Designing a minibinder against mycothiol acetyltransferase

The starting design is a 63-residue helical minibinder, and its target is mycothiol acetyltransferase.

Target sequence: MDTSAGAERTGPTRVVPGTGSGRPLGWSLRSAEPSDVEVIAELRATVMRPDLERLGRFDECRVRQRLRDSFSPRHTSVIVADGAFAGCVTVRPAEDGRWLEHFYLAPHLQGRGLGSAVLRALLHRTDADGVPVRLNVLQGSAARRLYERYGFTVEAQDPIDVYMMRRPGAGTPGR

Starting sequence: MIRDIFHLPEEEDKKLEKLAEKLKKLIKEGKITPKQAYKILRKHGYHKAKARYIVYAILNALE

In silico complex, binder last:
Amino acid sequence: MDTSAGAERTGPTRVVPGTGSGRPLGWSLRSAEPSDVEVIAELRATVMRPDLERLGRFDECRVRQRLRDSFSPRHTSVIVADGAFAGCVTVRPAEDGRWLEHFYLAPHLQGRGLGSAVLRALLHRTDADGVPVRLNVLQGSAARRLYERYGFTVEAQDPIDVYMMRRPGAGTPGR
Amino acid sequence: MIRDIFHLPEEEDKKLEKLAEKLKKLIKEGKITPKQAYKILRKHGYHKAKARYIVYAILNALE
């Protein structure tokens, strides 16, 4: 999964109240529905394009179709901010933990601490459940820095993907 | 079968996709376990984390 480049570039340290762009966002999660698939597929194409192009792997149809093929409404939350679609995230059970995938933010909401806030809430739940979380990111993705700040470490990597894992209770920024 | 979760070069995507489909079929037929599928992927040269992820993707496709 790649979150928005903006959220990853600014990191999770933006807690300053201030100008209109610095105000805290009101956000919530709702369960995804099958009808969310197309807006999420479009969002994936938008947010992953720079990294996929850099790696020589961007294809207009394939990037969307692979979201459609993997879409699981029952394990996916839609992120709502100020009453509007803001992104999505999938947390899916596995034999020995959870996989975090398809974590995307709308570009105009990146860099405002939304990604960090959502991630913090998700990890609070997986910590309470006592399970590790795994994910992968594309090589060079700005998302890697965000995940490292929240206690993810690299399990393995290859020329395209970085595979990361977080044990329950690992580092949490702001404490 | 969920293919784009690999993010591999086009040719390696096709090779891995073909292997994953075979493993999915064998698991569905009860001929191998997920642990055996993991070991087969390792034998084909896929590192531990990738092999784990592919088995996870196979099992998701069988739900």
């Amino acid at each position: 999964m790649d979150t928005s480049a903006g959220a990853e570039r600014t990191g999770p340290t933006r807690v300053v109240p201030g100008t209109g762009s610095g105000r805290p966002l009101g956000w919530s999660l709702r369960s995804a529905e099958p009808s969310d698939v197309e807006v999420i597929a479009e969002l994936r194409a938008t947010v992953m394009r720079p990294d996929l192009e850099r790696l020589g792997r961007f294809d207009e149809c394939r990037v969307r179709q692979r979201l459609r093929d993997s879409f699981s409404p029952r394990h996916t939350s839609v992120i709502v901010a100020d009453g509007a679609f803001a992104g999505c995230v999938t947390v899916r059970p596995a034999e020995d933990g959870r996989w975090l995938e398809h974590f995307y933010l709308a570009p105009h909401l990146q860099g405002r601490g939304l990604g960090s806030a959502v991630l913090r809430a998700l990890l609070h739940r997986t910590d309470a459940d006592g399970v590790p979380v795994r994910l992968n990111v594309l090589q060079g993705s700005a998302a890697r820095r965000l995940y490292e700040r929240y206690g993810f470490t690299v399990e393995a990597q290859d020329p395209i993907d970085v595979y990361m894992m977080r044990r329950p209770g690992a580092g949490t920024p702001g404490r | 079968m969920i293919r784009d979760i690999f993010h591999l070069p086009e040719e390696e995507d096709k090779k891995l996709e073909k292997l994953a489909e075979k493993l999915k079929k064998l698991i569905k037929e009860g001929k191998i376990t997920p642990k055996q599928a993991y070991k087969i992927l390792r034998k084909h040269g896929y590192h531990k984390a990738k092999a784990r992820y592919i088995v996870y993707a196979i099992l998701n496709a069988l739900e």

The binder's N-terminal loop lies against target Arg44, Arg57 and Arg66. Its third helix crosses target Trp99 and Tyr163, with charged partners on either side. Every structure and outcome here is a computed prediction, with no affinity measurement behind it. Each candidate is made from the best design so far and compared with it.

1. What does p.Leu8Gln+p.Glu10Gln do? The candidate scores about level, so the starting design stays. Both binder glutamines touch target Arg57, but the pose shifts and position 8 loses its backbone hydrogen bond to that arginine. Gains and losses may cancel.

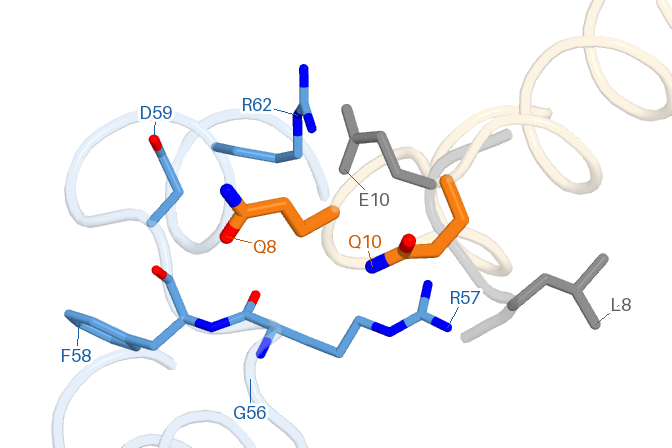
Edits p.Leu8Gln+p.Glu10Gln near target Arg57, with old side chains gray, new ones orange and target residues blue. Here and below, any dashes link polar atoms that lie close in one sampled model; some don't hold up in repeat predictions, and the text doesn't count them.

2. How does p.Phe6Ile+p.Lys50Tyr fare? It scores far below the start, and no reliable pose emerges. Binder Phe6 has no steady contact to lose, whereas Lys50 pairs with target Asp158. Removing that positive charge is a plausible cause, though neither edit is tested alone.

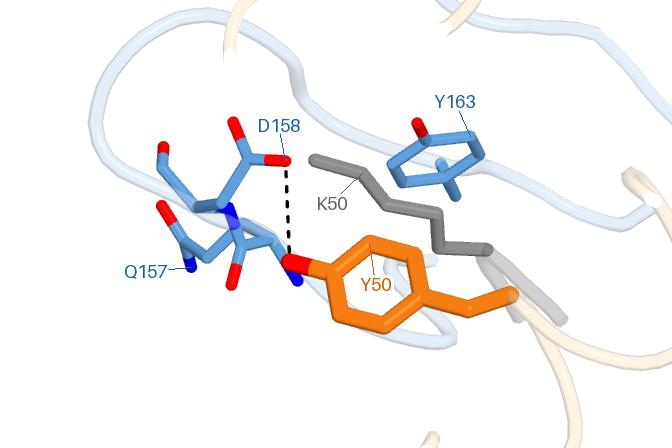
Edit p.Lys50Tyr near target Asp158 and Tyr163.

3. What comes of p.Arg52Tyr, in the third helix? The result falls far below the start. Tyrosine still rests against target Trp99 and Arg134 and adds a hydrogen bond to Asp96, but the pose shifts. Losing the salt bridge to target Glu155 apparently outweighs relief from the like charge of Arg134.

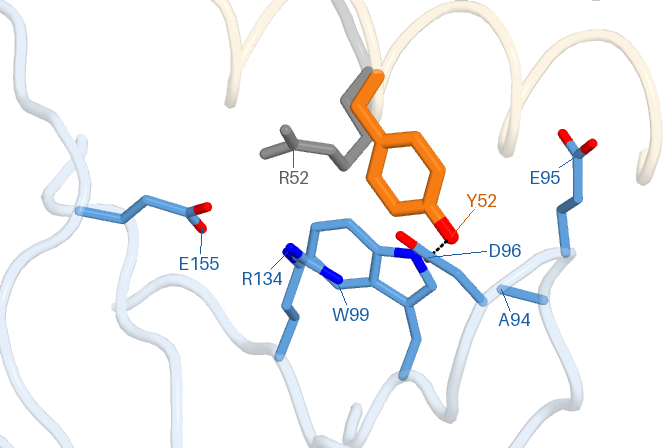
Edit p.Arg52Tyr among target Asp96, Trp99, Arg134 and Glu155.

4. And p.Phe6Glu+p.Arg52Tyr? This pair also scores far below the start. Binder Glu6 only grazes target Arg62 and Arg66, while Tyr52 again gives up the bridge to target Glu155. Binder His47 also loses hold of target Asp158.

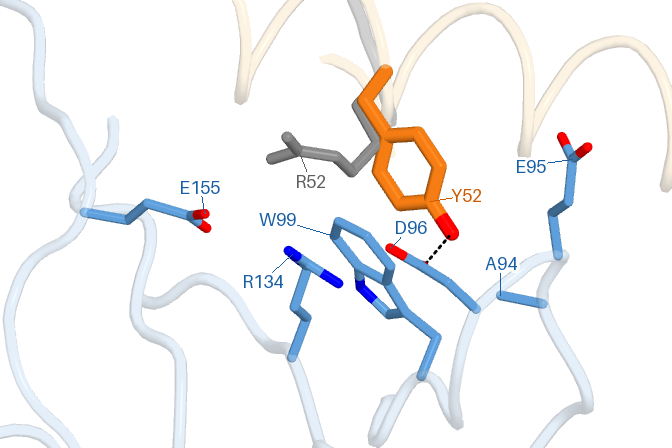
Edit p.Arg52Tyr beside target Asp96, Trp99 and Glu155.

5. Where does p.His47Val+p.Arg52Asp land? Far below the start, with no dependable placement on the target. Valine cannot make binder His47's hydrogen bond to target Asp158, and aspartate puts a negative charge where arginine pairs with target Glu155. Either could contribute.

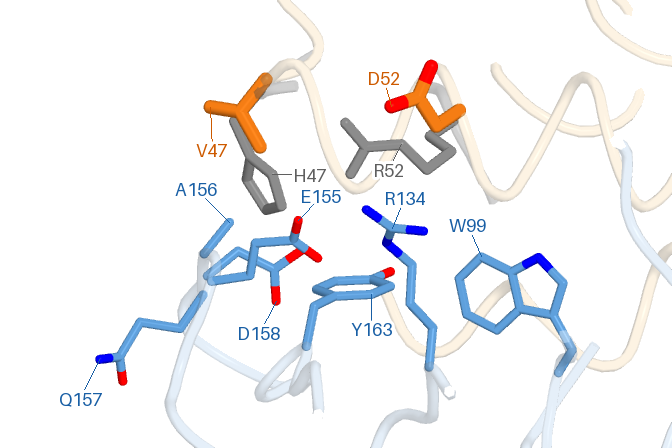
Edits p.His47Val+p.Arg52Asp near target Glu155, Asp158 and Tyr163.

6. What happens with p.Asp4Ser+p.Arg52Lys? The candidate scores below the start. Binder position 4 trades its salt bridge with target Arg44 for a backbone hydrogen bond to Arg66. Binder Lys52 stays near target Arg134 but loses the Trp99 and Glu155 contacts. Positive charge alone may not replace arginine's long, flat-ended side chain, although the two edits cannot be separated.

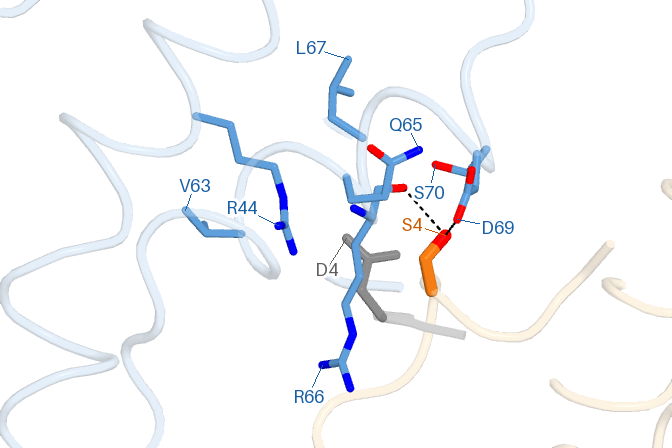
Edit p.Asp4Ser near target Arg44 and Arg66.

7. How does p.Phe6Ser+p.Ala49Gly compare? It scores above the start and becomes the best design so far. Unlike the phenylalanine, binder Ser6 engages the target, with a backbone hydrogen bond to Arg62 and another hydrogen bond to Arg66. Binder Gly49 only brushes target Ala156 and Tyr163. The pose shifts, bringing binder Leu59 against target Glu95. A small polar residue may suit these arginines, but the credit belongs to the pair.

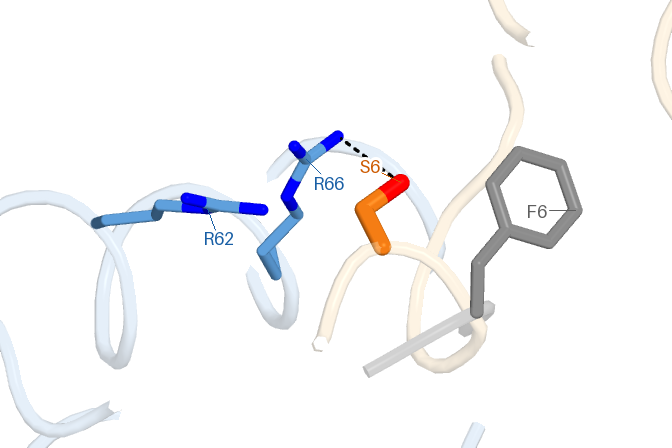
Edit p.Phe6Ser beside target Arg62 and Arg66.

8. What does p.Tyr56His do in the third helix? It scores below the best design so far. Histidine keeps the hydrogen bond to target Glu101 and contact with Arg92 and Trp99, but loses its packing against Ala94 and Glu101 as the pose shifts. The larger ring probably fills this site better.

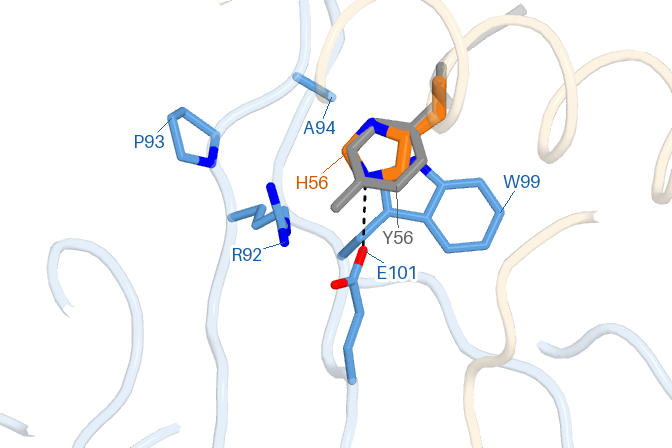
Edit p.Tyr56His among target Arg92, Ala94, Trp99 and Glu101.

9. What follows from p.His47Asn+p.Asn60Asp? The pair comes in below the best design so far. Binder Asn47 keeps the hydrogen bond to target Asp158 but loses contact with Tyr163. Binder Asp60 gains a salt bridge to target Arg92, while binder Glu63 loses its bridges to target Arg74 and Arg92. The two acids may be competing for one partner.

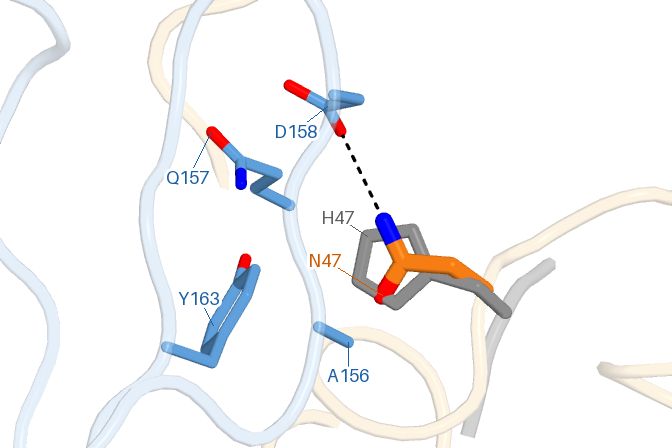
Edit p.His47Asn near target Ala156, Asp158 and Tyr163.

10. What about p.Glu63Tyr, at the C-terminus? This scores below the best design so far. The binder's glutamate bridges target Arg74 and Arg92, whereas tyrosine finds no lasting partner and the pose shifts. Negative charge seems to help secure this end.

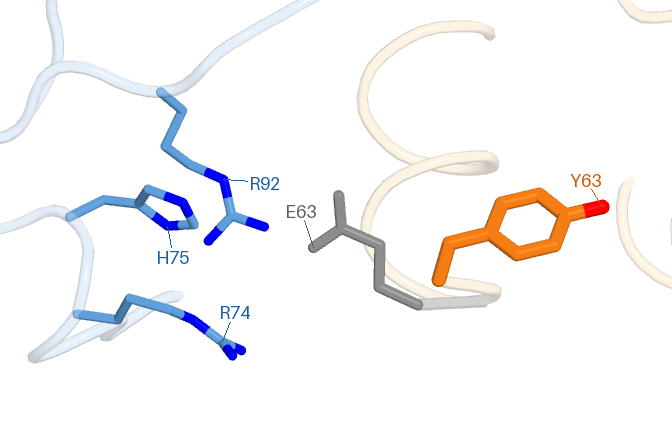
Edit p.Glu63Tyr near target Arg74 and Arg92.

11. How does p.His7Phe+p.His47Asn turn out? It scores above the best design so far, and both edits carry forward. Binder position 7 leaves target Leu138 and Ile160 to nestle against Met48, Leu52 and Arg57, keeping its backbone hydrogen bond to Arg57. Binder Asn47 touches only target Ala156, while binder Lys50 gains bonds to target Asp161 and Tyr163. Phenylalanine plausibly suits the greasy patch, though its effect is not isolated.

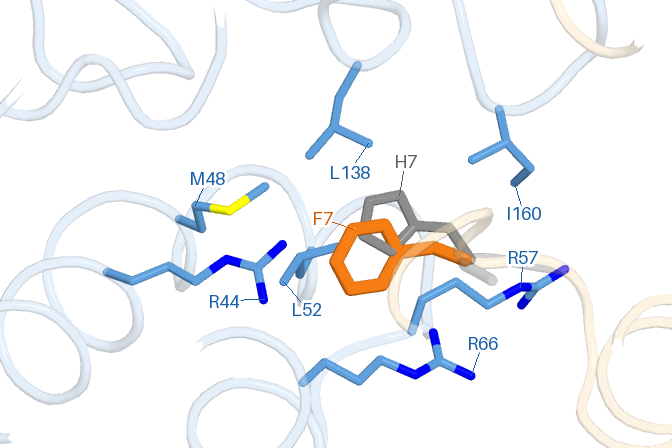
Edit p.His7Phe among target Met48, Leu52 and Arg57.

12. What does p.Asp13Glu do in the first helix? The candidate scores above the best design so far and replaces it. Aspartate bridges only target Arg66, while glutamate, one carbon longer, reaches Arg62 too. Binder Glu17 loses its bridge to target Arg66, but binder Ser6 gains a hydrogen bond to target Asp161. The extra reach likely explains the gain.

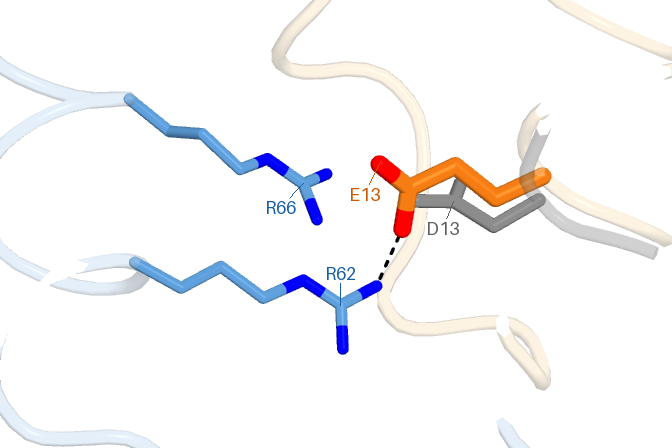
Edit p.Asp13Glu beside target Arg62 and Arg66.

13. Where does p.Phe7Tyr+p.Asn47Pro land? It falls far below the best design so far. Binder Tyr7 gains a hydrogen bond to target Arg44 but loses contact with Met48, Val63 and Arg66. Binder Pro47 only skims target Ala156 and Gln157. The hydroxyl may pull the ring from its seat, or proline may strain the loop before the third helix.

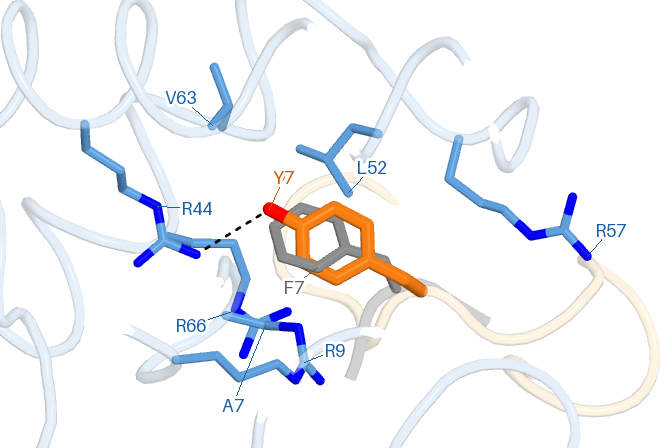
Edit p.Phe7Tyr among target Arg44, Leu52, Val63 and Arg66.

14. What comes of p.Pro9Met+p.Pro34Gln? The result is below the best design so far. Binder Met9 keeps contact with target Arg57 and adds Ile160, while Gln34, in the binder's second helix, all but leaves target Glu95. The pose shifts, and binder Arg3 and Asp4 lose hydrogen bonds to target Arg66 and Ser70, respectively. The prolines' rigidity may help position the binder.

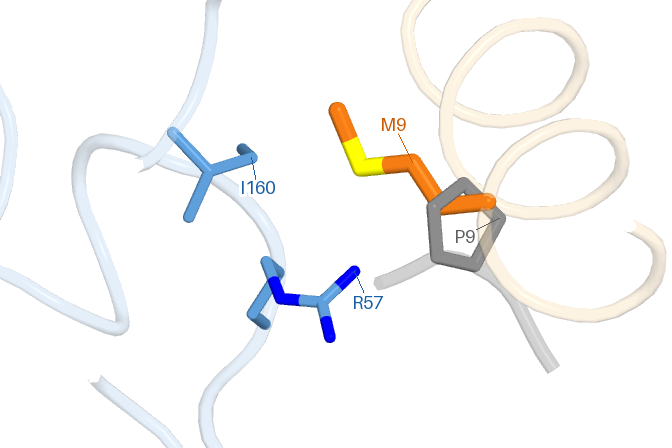
Edit p.Pro9Met near target Arg57 and Ile160.

15. How does p.Ser6Leu+p.Arg52Tyr fare? It scores far below the best design so far. Binder Leu6 keeps a backbone hydrogen bond to target Arg66 but loses serine's bond to target Asp161. Binder Tyr52 forfeits salt bridges to target Asp96 and Glu155. Tyrosine here is costly even alone, so leucine's share is unclear.

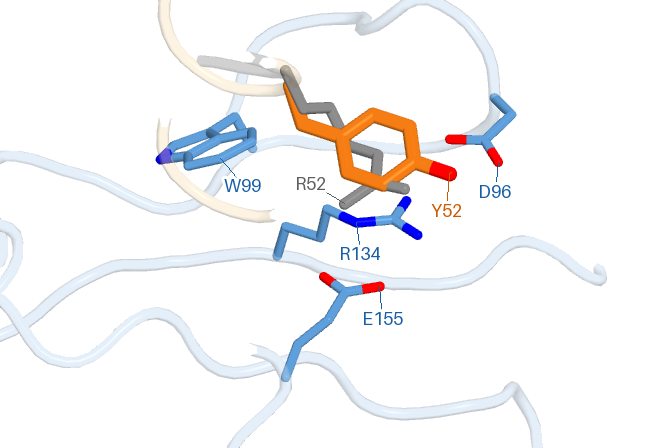
Edit p.Arg52Tyr near target Asp96, Arg134 and Glu155.

16. What happens with p.Arg52His? It scores below the best design so far. Histidine still lies against target Trp99 and Arg134 but bridges neither Asp96 nor Glu155. Shorter and mostly neutral, it probably lacks the reach and charge to do so.

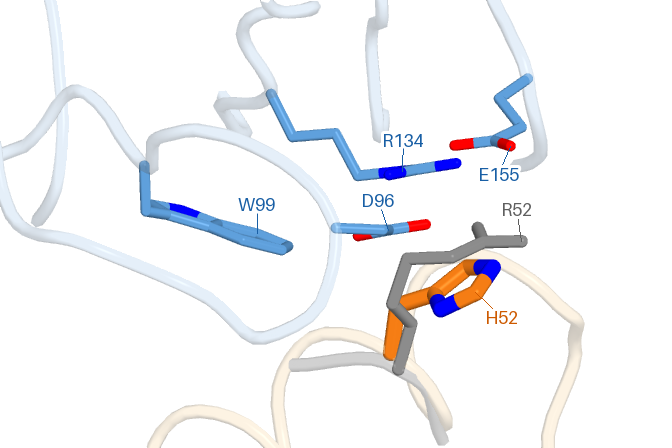
Edit p.Arg52His among target Asp96, Trp99, Arg134 and Glu155.

The best design overall is candidate 12, which carries p.Phe6Ser+p.His7Phe+p.Asp13Glu+p.His47Asn+p.Ala49Gly. It scores far above the start, with a confidently predicted interface.

Final sequence: MIRDISFLPEEEEKKLEKLAEKLKKLIKEGKITPKQAYKILRKHGYNKGKARYIVYAILNALE

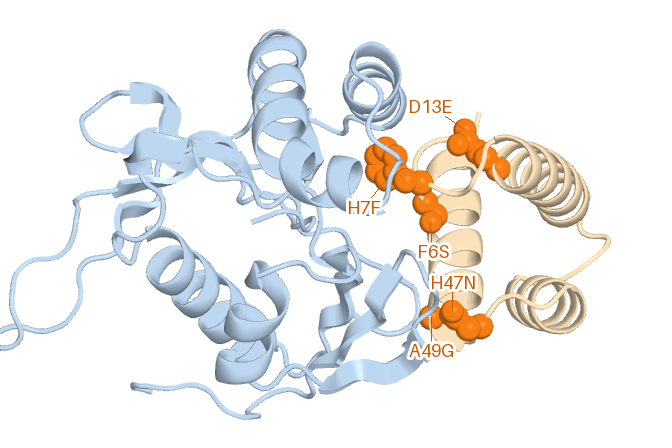
The final complex, with the target pale blue, the binder pale orange and side chains that differ from the start as orange spheres.

What does this target want from a binder? In the third helix, the predictions favor Arg52 spanning target Asp96 and Glu155, and a full-sized Tyr56 against target Trp99 and Glu101. Binder Lys50 pairs with target Asp158 and Asp161, while binder Tyr53 covers target Trp99 and Tyr163. At the C-terminal end, a neutral Asn60 and an acidic Glu63 meet target Arg92.

Near the N-terminus, the predictions favor acids facing the target's arginines: Asp4 for Arg44 and Arg66, and the longer Glu13 for Arg62 and Arg66. They also favor a small polar binder residue at 6 and phenylalanine at 7, against target Met48 and Leu52, though the evidence for positions 4, 6 and 7 comes from paired edits.

The clearest things to avoid are replacing binder Arg52, shrinking Tyr56 and removing the charge of Glu63. More tentatively, the predictions discourage replacing binder Lys50, Pro9 or Pro34, or placing tyrosine at 7, proline at 47 or another acid at 60.